# Side-chain substitutions in a minibinder for an HTH asnC-type protein

The target is an HTH asnC-type domain-containing protein from Pseudomonadota.

Target sequence: MKEKRALDRIDQNILSVLQGAGRITNQELAEKVHLSPSSCLTRVRKLEADGCLGQFIGQINLDRLCRYITCIAMVSLEHHRPQDFRTFETFADSLPEVVQCDTVSGGCDFILRIVCADMERYHEVNEMLLNSGAKVVNVKTHVVMTENKKFTGYPLDQLLG

Starting binder sequence: SEAARNYKIIEDIANDPTIVDDDDDEDEDGGYTTQVTLELMDLDGKITIFTMNSRQKKLATPAITNLLFGGLGKSVIIDIKPIPN

The two are predicted to dock like this:
């Protein structure tokens, strides 16, 4: 069991810079946060070891590359035991078109973000969800018409400050 | 107009009684029928709702796609419920 570590202001600055510049060198990062390169590296490794800093993902501007659709699927299961949820979660994890899957409260059990080349492929994904091994009783899909704001990072000053 | 043509295609498919769901011929419990509710909002904000089975949804997909990618509507909502036989 790991104790939650208090972040100091320097660690917060490191996370803020890395969130927006995942390709930054350790030397450039050290300069931005006013540390020696060795001190900066030590802090970054500590943040990684503590699980505060995960993998870096590049943001792909997919609309410049190909035609695609994005769908928000609200899924409801017949049964709500922990194993029923795990079965659906495992199945959803296996589908590359499902780029995000959240368990939610309210009128459905999961919200999925699904990216497909076209509606025909989306139809196939829907059929796979219905046959997932978890008793799915409803899939309600909202087709995304416009992506107005992409994820660009967390508001760390507000969350950590 | 192209919007009217695609709505007419969807309407004709949804109202065709000869298009039957073929999902019930594959597993040990005899299968199920799928109830699909398709809700479309056009550029004027008018909502049209179609009820169809899974085969009708598949056949209507090109017309739905044309409305979606042609910029001819404000929203597409698809609600799917499997109904056991």
């Amino acid at each position: 069991m790991k104790e939650k570590r208090a972040l100091d202001r320097i660690d917060q600055n490191i996370l803020s810079v890395l969130q927006g510049a995942g390709r930054i060198t350790n030397q450039e990062l050290a300069e931005k946060v006013h540390l020696s390169p060795s001190s900066c590296l030590t802090r970054v490794r500590k943040l990684e070891a503590d699980g505060c800093l995960g993998q870096f993902i590049g943001q792909i501007n997919l609309d410049r590359l190909c035609r695609y659709i994005t769908c928000i699927a609200m899924v409801s299961l017949e049964h709500h035991r922990p194993q029923d949820f795990r079965t659906f979660e495992t199945f959803a994890d296996s589908l590359p078109e499902v780029v995000q899957c959240d368990t939610v409260s309210g009128g459905c059990d999961f919200i999925l973000r699904i990216v497909c080349a076209d509606m025909e492929r989306y139809h196939e994904v829907n059929e796979m969800l219905l046959n997932s091994g978890a008793k799915v009783v409803n899939v309600k899909t909202h087709v995304v018409m416009t992506e107005n704001k992409k994820f660009t990072g967390y508001p760390l000053d507000q969350l950590l400050g | 107009s192209e919007a009217a043509r695609n709505y007419k295609i969807i309407e004709d498919i949804a109202n065709d009684p000869t298009i039957v769901d073929d999902d019930d011929d594959e597993d040990e419990d005899g299968g199920y029928t799928t109830q699909v509710t398709l809700e479309l909002m056009d550029l004027d904000g008018k909502i049209t709702i179609f009820t169809m089975n899974s085969r009708q949804k598949k056949l209507a997909t090109p017309a739905i796609t044309n409305l979606l990618f042609g910029g001819l509507g404000k929203s597409v909502i698809i609600d799917i419920k499997p109904i056991p036989n």

All structures and binding effects described here are computed, not measured.

1. What does p.Ser54Met do in helix 3 of the binder? It is expected to hurt, so the starting design remains the current lead. Ser54 hydrogen-bonds to target Glu127 through a hydroxyl that methionine lacks. The variant cannot be placed reliably on the target, however, so the cause is uncertain.

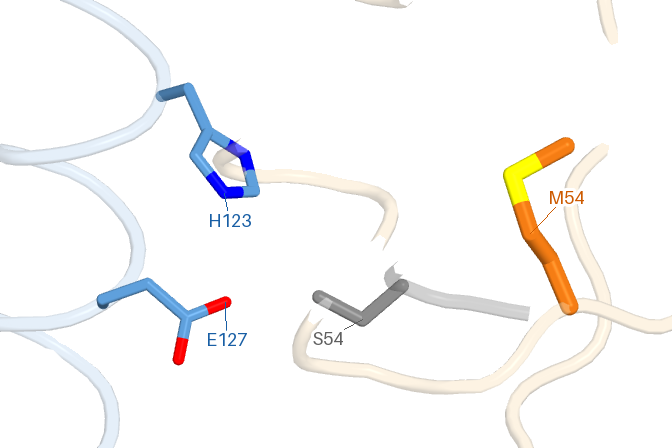
Overlay of p.Ser54Met on the earlier design's pose, with the old side chain gray, the new one orange, and target His123 and Glu127 blue. These views use one predicted model apiece and draw its polar contacts as dashes; the text goes by what most predictions agree on, which may be fewer bonds.

2. How does p.Ile78Arg fare in binder strand 3? It is inferior by the score and is dropped. Ile78 pairs its backbone with that of target Thr141. Arginine could in principle do the same, but with no dependable model of the complex, contacts cannot explain the result.

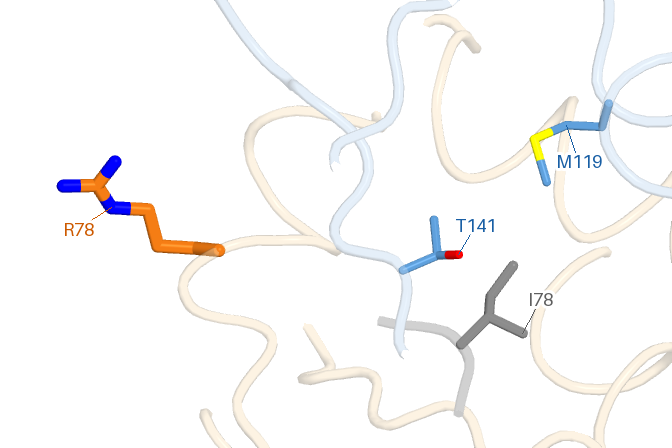
Overlay of p.Ile78Arg on the earlier design's pose, with target Met119 and Thr141.

3. What follows from p.Lys57Trp in helix 3? The modelled interaction gets much stronger, and this variant becomes the current lead. Lysine touches and hydrogen-bonds to target His123, whereas tryptophan gives up that bond and lies across target Tyr122, His123 and Asn126. Binder Ser54 gains hydrogen bonds to His123, and binder Thr61 reaches target Glu120. The broad indole ring probably covers this target helix better than a flexible chain can.

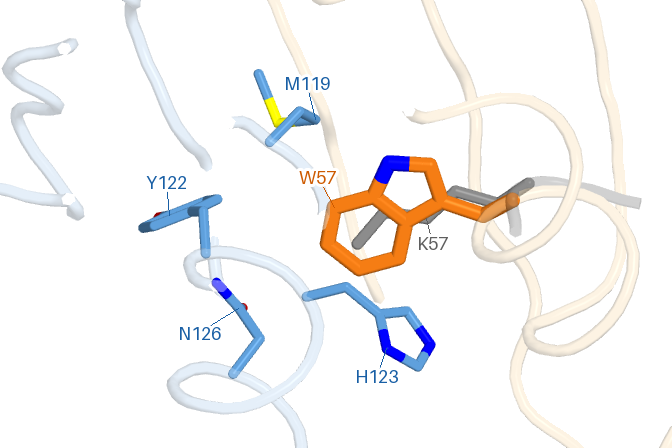
Close-up of p.Lys57Trp with target Met119, Tyr122, His123 and Asn126.

4. Does p.Ile80Val in strand 3 help or hurt? It is expected to help, and Val80 joins Trp57 in the current lead. The backbone hydrogen bonds to target Asn138 and Val139 persist, while contact with target Asn126 disappears. Since binder Trp57 also meets Asn126, the shorter side chain may leave it more room.

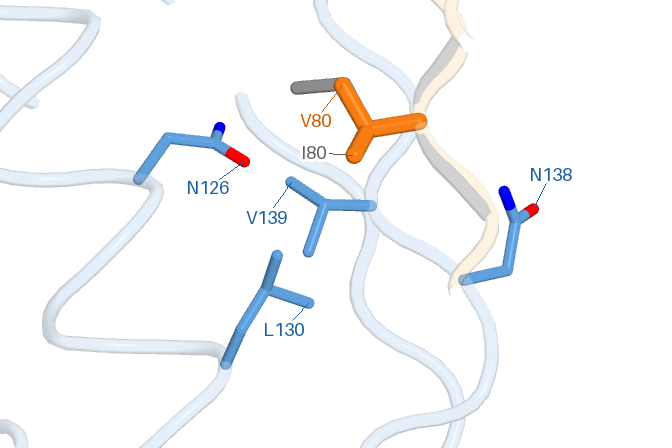
Close-up of p.Ile80Val with target Asn126, Leu130, Asn138 and Val139.

5. How does p.Trp57His compare? This variant is expected to be a weaker binder, so Trp57 stays. In the current lead, tryptophan spans target Met119, Tyr122, His123 and Asn126. Histidine meets only His123, and binder Ser54 loses its bonds to that residue. The smaller ring's own hydrogen bond to His123 apparently cannot repay the lost coverage.

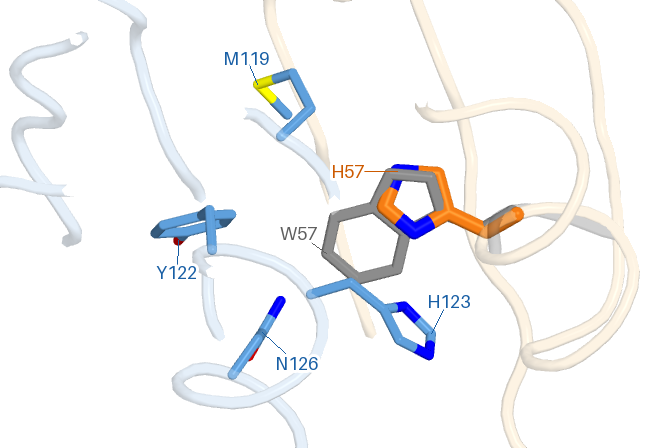
Close-up of p.Trp57His with target Met119, Tyr122, His123 and Asn126.

6. What is the effect of p.Ser54Arg? The modelled interaction gets weaker, and serine is retained. Arginine forms a salt bridge with target Glu127 in place of serine's hydrogen bonds to His123 and Glu127. Binder Pro62 and Thr65 gain contact with target Glu120, while binder Lys81 leaves target Asn138, suggesting that the binder shifts unfavorably to accommodate arginine.

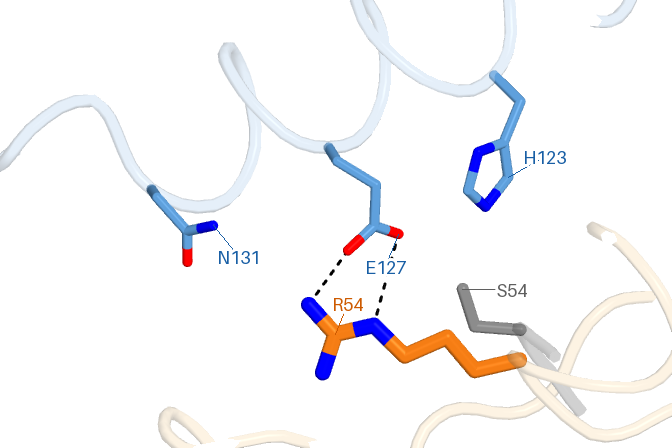
Close-up of p.Ser54Arg with target His123, Glu127 and Asn131.

7. What happens when strand 3 carries both p.Ile78Gln and p.Val80Tyr? The pair is far inferior by the score, and neither is kept. Gln78 trades contact with target Met119 for Tyr122 and Thr141. Tyr80 reaches target His123, Asn126 and Leu130 but loses the backbone bond to Asn138. Binder Trp57 loses target Tyr122 and Asn126, so the new ring may compete with it, although this trial cannot separate the substitutions.

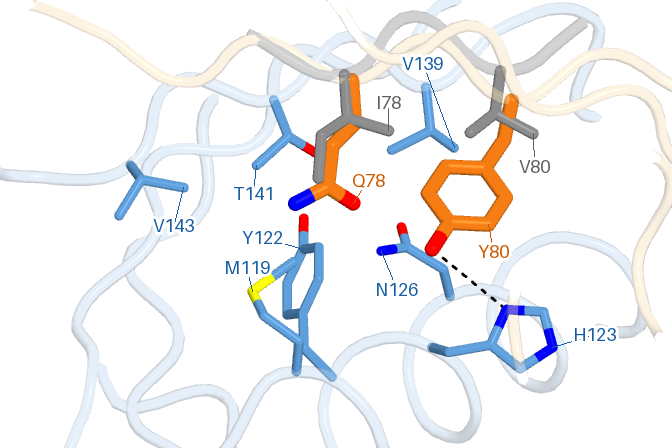
Close-up of p.Ile78Gln and p.Val80Tyr with target Met119, Tyr122, His123, Asn126 and Thr141.

8. What do p.Asp23Val in a loop and p.Lys58Thr in helix 3 do together? They are expected to hurt greatly and are dropped. Position 23 makes no steady target contact with either side chain. Lys58 rests against target His123, which the shorter threonine only grazes. That loss, or threonine's lower preference for helices, may matter, but the loop substitution could also contribute.

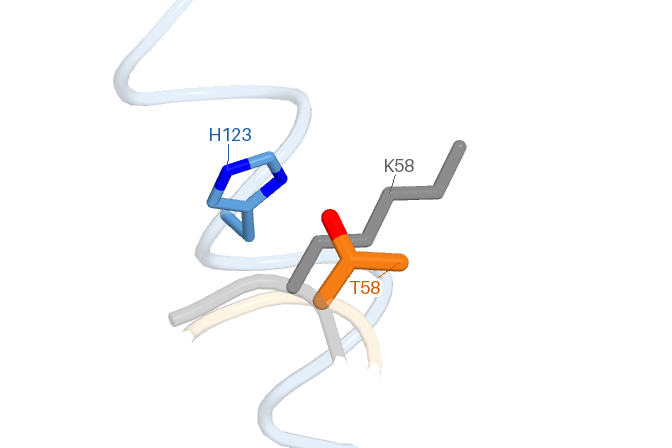
Close-up of p.Lys58Thr with target His123.

9. How does p.Val80Phe fare? The modelled interaction gets much weaker, so valine stays. Phenylalanine preserves the backbone bonds and adds contact with target Tyr122 and Asn126. Meanwhile, binder Trp57 loses Tyr122, and binder Ser54 loses its bonds to target His123. Like tyrosine, this ring seems to claim space that tryptophan uses better.

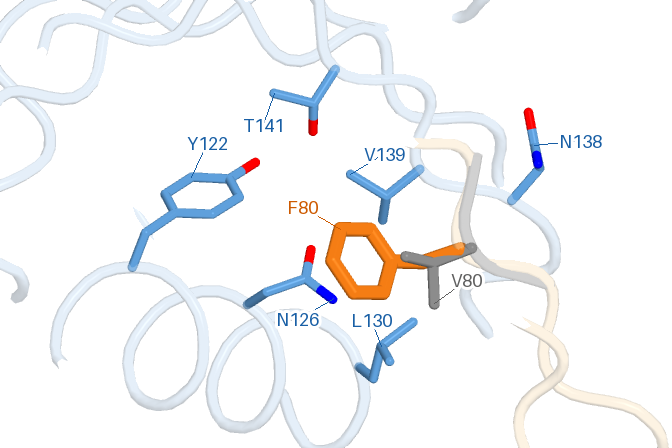
Close-up of p.Val80Phe with target Tyr122, Asn126, Leu130, Asn138, Val139 and Thr141.

10. What comes of pairing p.Ser54Met with the loop substitution p.Gly73Val? The variant is expected to be a stronger binder, and both enter the current lead. Met54 keeps the backbone hydrogen bond to target His123 and replaces serine's side-chain bonds with packing against His123, Glu127 and Leu130. Val73, like glycine, only brushes target Met145. Methionine alone is unfavorable in trial 1, so its value may depend on binder Trp57 or Val80, or the gain may come from Val73.

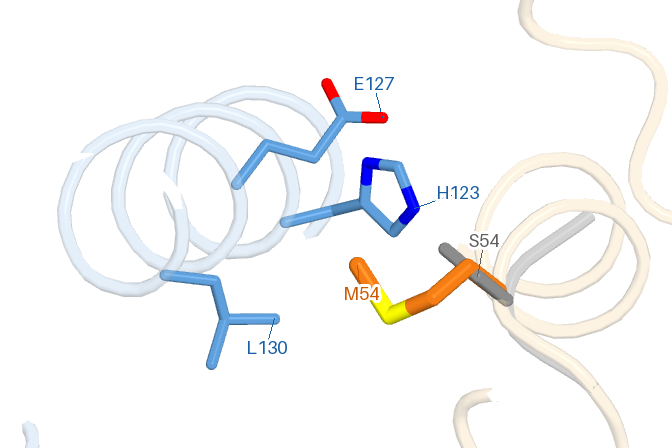
Close-up of p.Ser54Met with target His123, Glu127 and Leu130.

11. Does p.Thr65Trp in helix 3 help or hurt? It is expected to hurt greatly and is set aside. Threonine touches target Asp118 and hydrogen-bonds to the backbone of Met119. Tryptophan contacts both residues and target Arg67, but lacks that bond. Binder Met54, Trp57 and Thr61 also lose contacts, suggesting that the bulky ring unseats the helix.

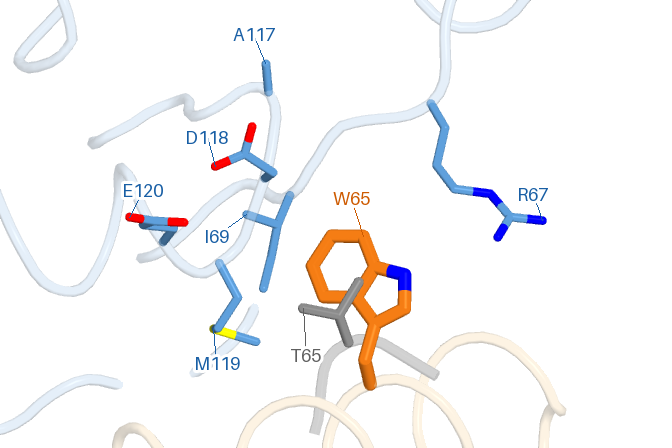
Close-up of p.Thr65Trp with target Arg67, Ile69, Ala117, Asp118, Met119 and Glu120.

12. How do p.Lys74Thr and p.Val80Phe perform together in strand 3? They are inferior by the score, leaving the current lead unchanged. Position 74 scarcely reaches target Met145 either way. Phe80 exchanges valine's contact with target Leu130 for Tyr122, Asn126 and Val139. Binder Trp57 again loses Tyr122, and binder Met54 loses target His123. The resemblance to trial 9 suggests crowding, though the effect of Thr74 is not isolated.

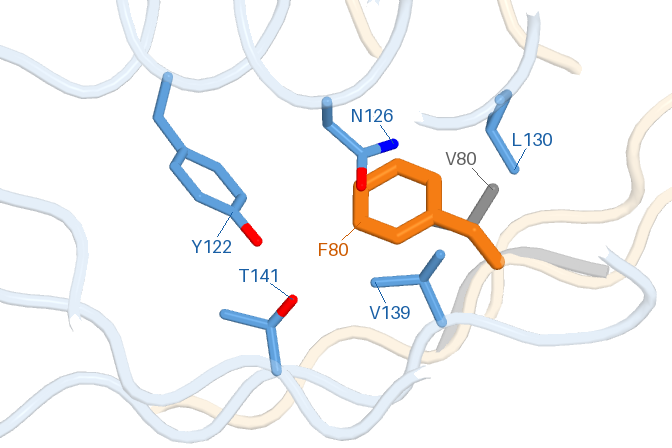
Close-up of p.Val80Phe with target Tyr122, Asn126, Leu130, Val139 and Thr141.

13. What results from p.Val73Ile in the loop with p.Lys81Asp in strand 3? The variant is expected to be a much weaker binder and is dropped. Ile73 remains at the fringe of target Met145, while Asp81 hydrogen-bonds to target Asn138 where lysine lies against it. These modest contact changes do not explain so large a loss. Charge reversal might contribute, but neither substitution is tested alone.

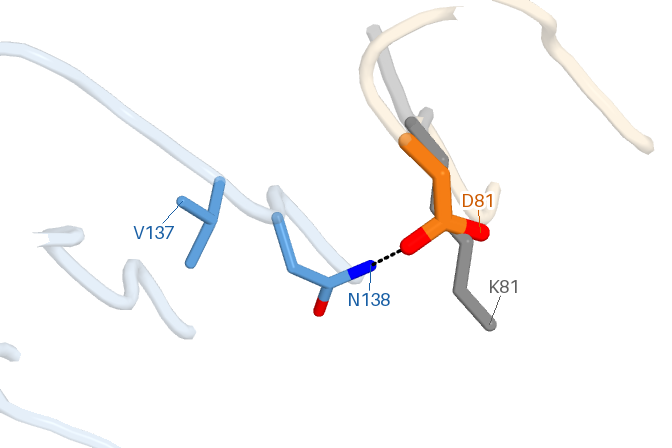
Close-up of p.Lys81Asp with target Val137 and Asn138.

14. What does p.Trp57Phe do? The modelled interaction gets much weaker, and tryptophan is retained. Phenylalanine keeps contact with target His123 but loses Met119, Tyr122 and Asn126. Binder Met54 also parts from His123, and a new salt bridge between binder Lys58 and target Glu127 does not compensate. Together with trial 5, this suggests that a single aromatic ring has too little reach.

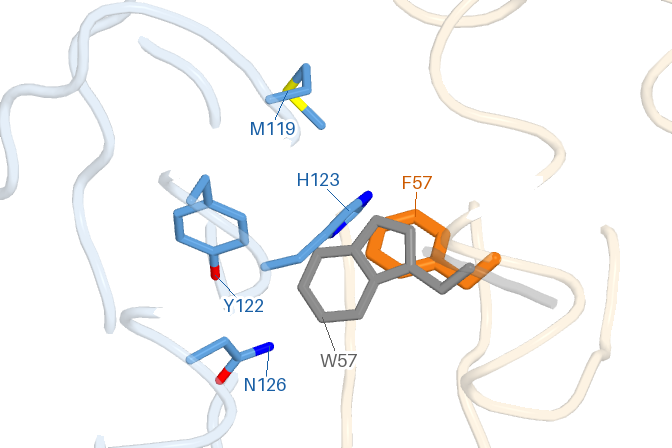
Close-up of p.Trp57Phe with target Met119, Tyr122, His123 and Asn126.

15. How does p.Asp79His in strand 3 compare? It is about level by the score, so the current lead keeps aspartate. Both residues hydrogen-bond to target Asn138 and lie against Lys140. Histidine adds packing with Asn138, while binder Val80 and Lys81 lose their contacts with it. These changes may cancel, and the negative charge appears dispensable.

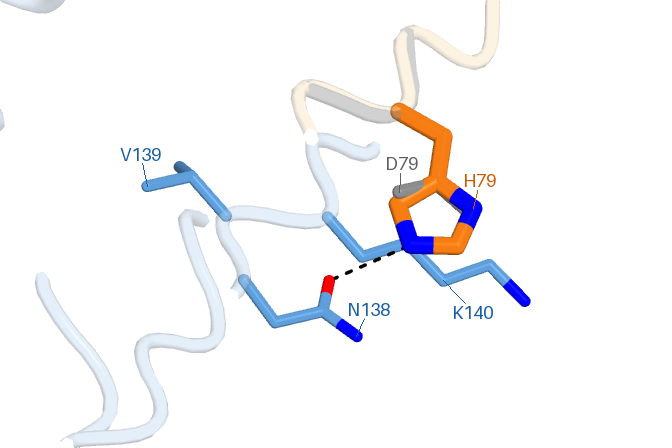
Close-up of p.Asp79His with target Asn138, Val139 and Lys140.

16. What happens with p.Met54Leu in helix 3 and p.Val76Ser in strand 3? The pair is far inferior by the score and is not kept. Leucine only skims target Glu127 and loses methionine's contacts with His123 and Leu130. Ser76 retains both backbone pairing and contact with target Val143, while binder Ile64 and Thr65 lose packing against the target. Leucine's branched shape or serine's smaller nonpolar surface could each be responsible.

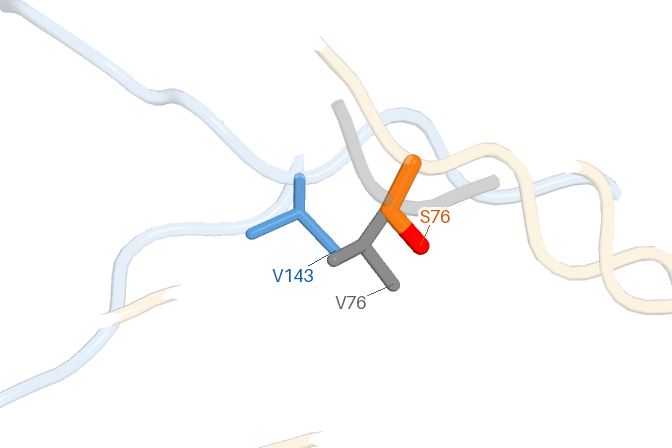
Close-up of p.Val76Ser with target Val143.

The best design overall is the variant from trial 10, carrying p.Ser54Met, p.Lys57Trp, p.Gly73Val and p.Ile80Val. It is expected to be a much stronger binder than the starting design, and its interface is predicted with confidence.

Final binder sequence: SEAARNYKIIEDIANDPTIVDDDDDEDEDGGYTTQVTLELMDLDGKITIFTMNMRQWKLATPAITNLLFGGLVKSVIIDVKPIPN

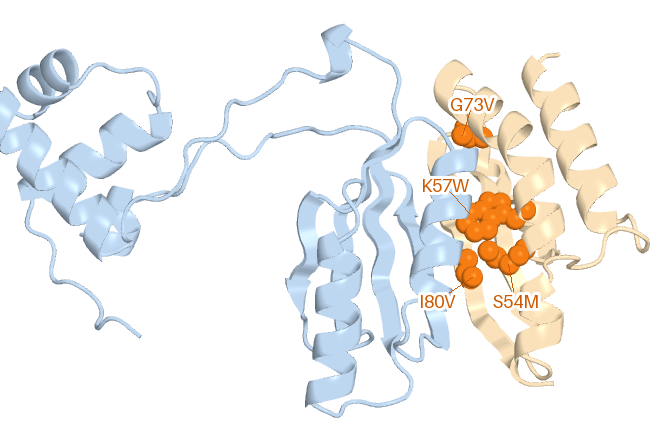
The whole final complex, with the target pale blue, the binder pale orange, and side chains that differ from the start as orange spheres.

The predictions favor a binder that engages this target through both helix 3 and strand 3. On the helix, the clearest preference is for tryptophan at position 57, spanning target Met119, Tyr122, His123 and Asn126. Position 65 favors threonine, small and able to bond to the target backbone, over tryptophan. Position 54 accommodates serine or, alongside the other retained substitutions, flexible methionine. Lys58 appears worth keeping against target His123, though that evidence comes from a paired trial.

On the strand, the models favor backbone pairing of binder Val76, Ile78 and Val80 with target Val143, Thr141 and Val139, respectively. Branched nonpolar side chains remain at these positions, with compact valine preferred at 80, while position 79 accepts aspartate or histidine. The predictions argue against aromatic rings at 80, smaller rings at 57, arginine at 54 or 78 and, less certainly, aspartate at 81. Added contacts tend not to help when they cost binder Trp57 and its neighbors their fit against the target helix.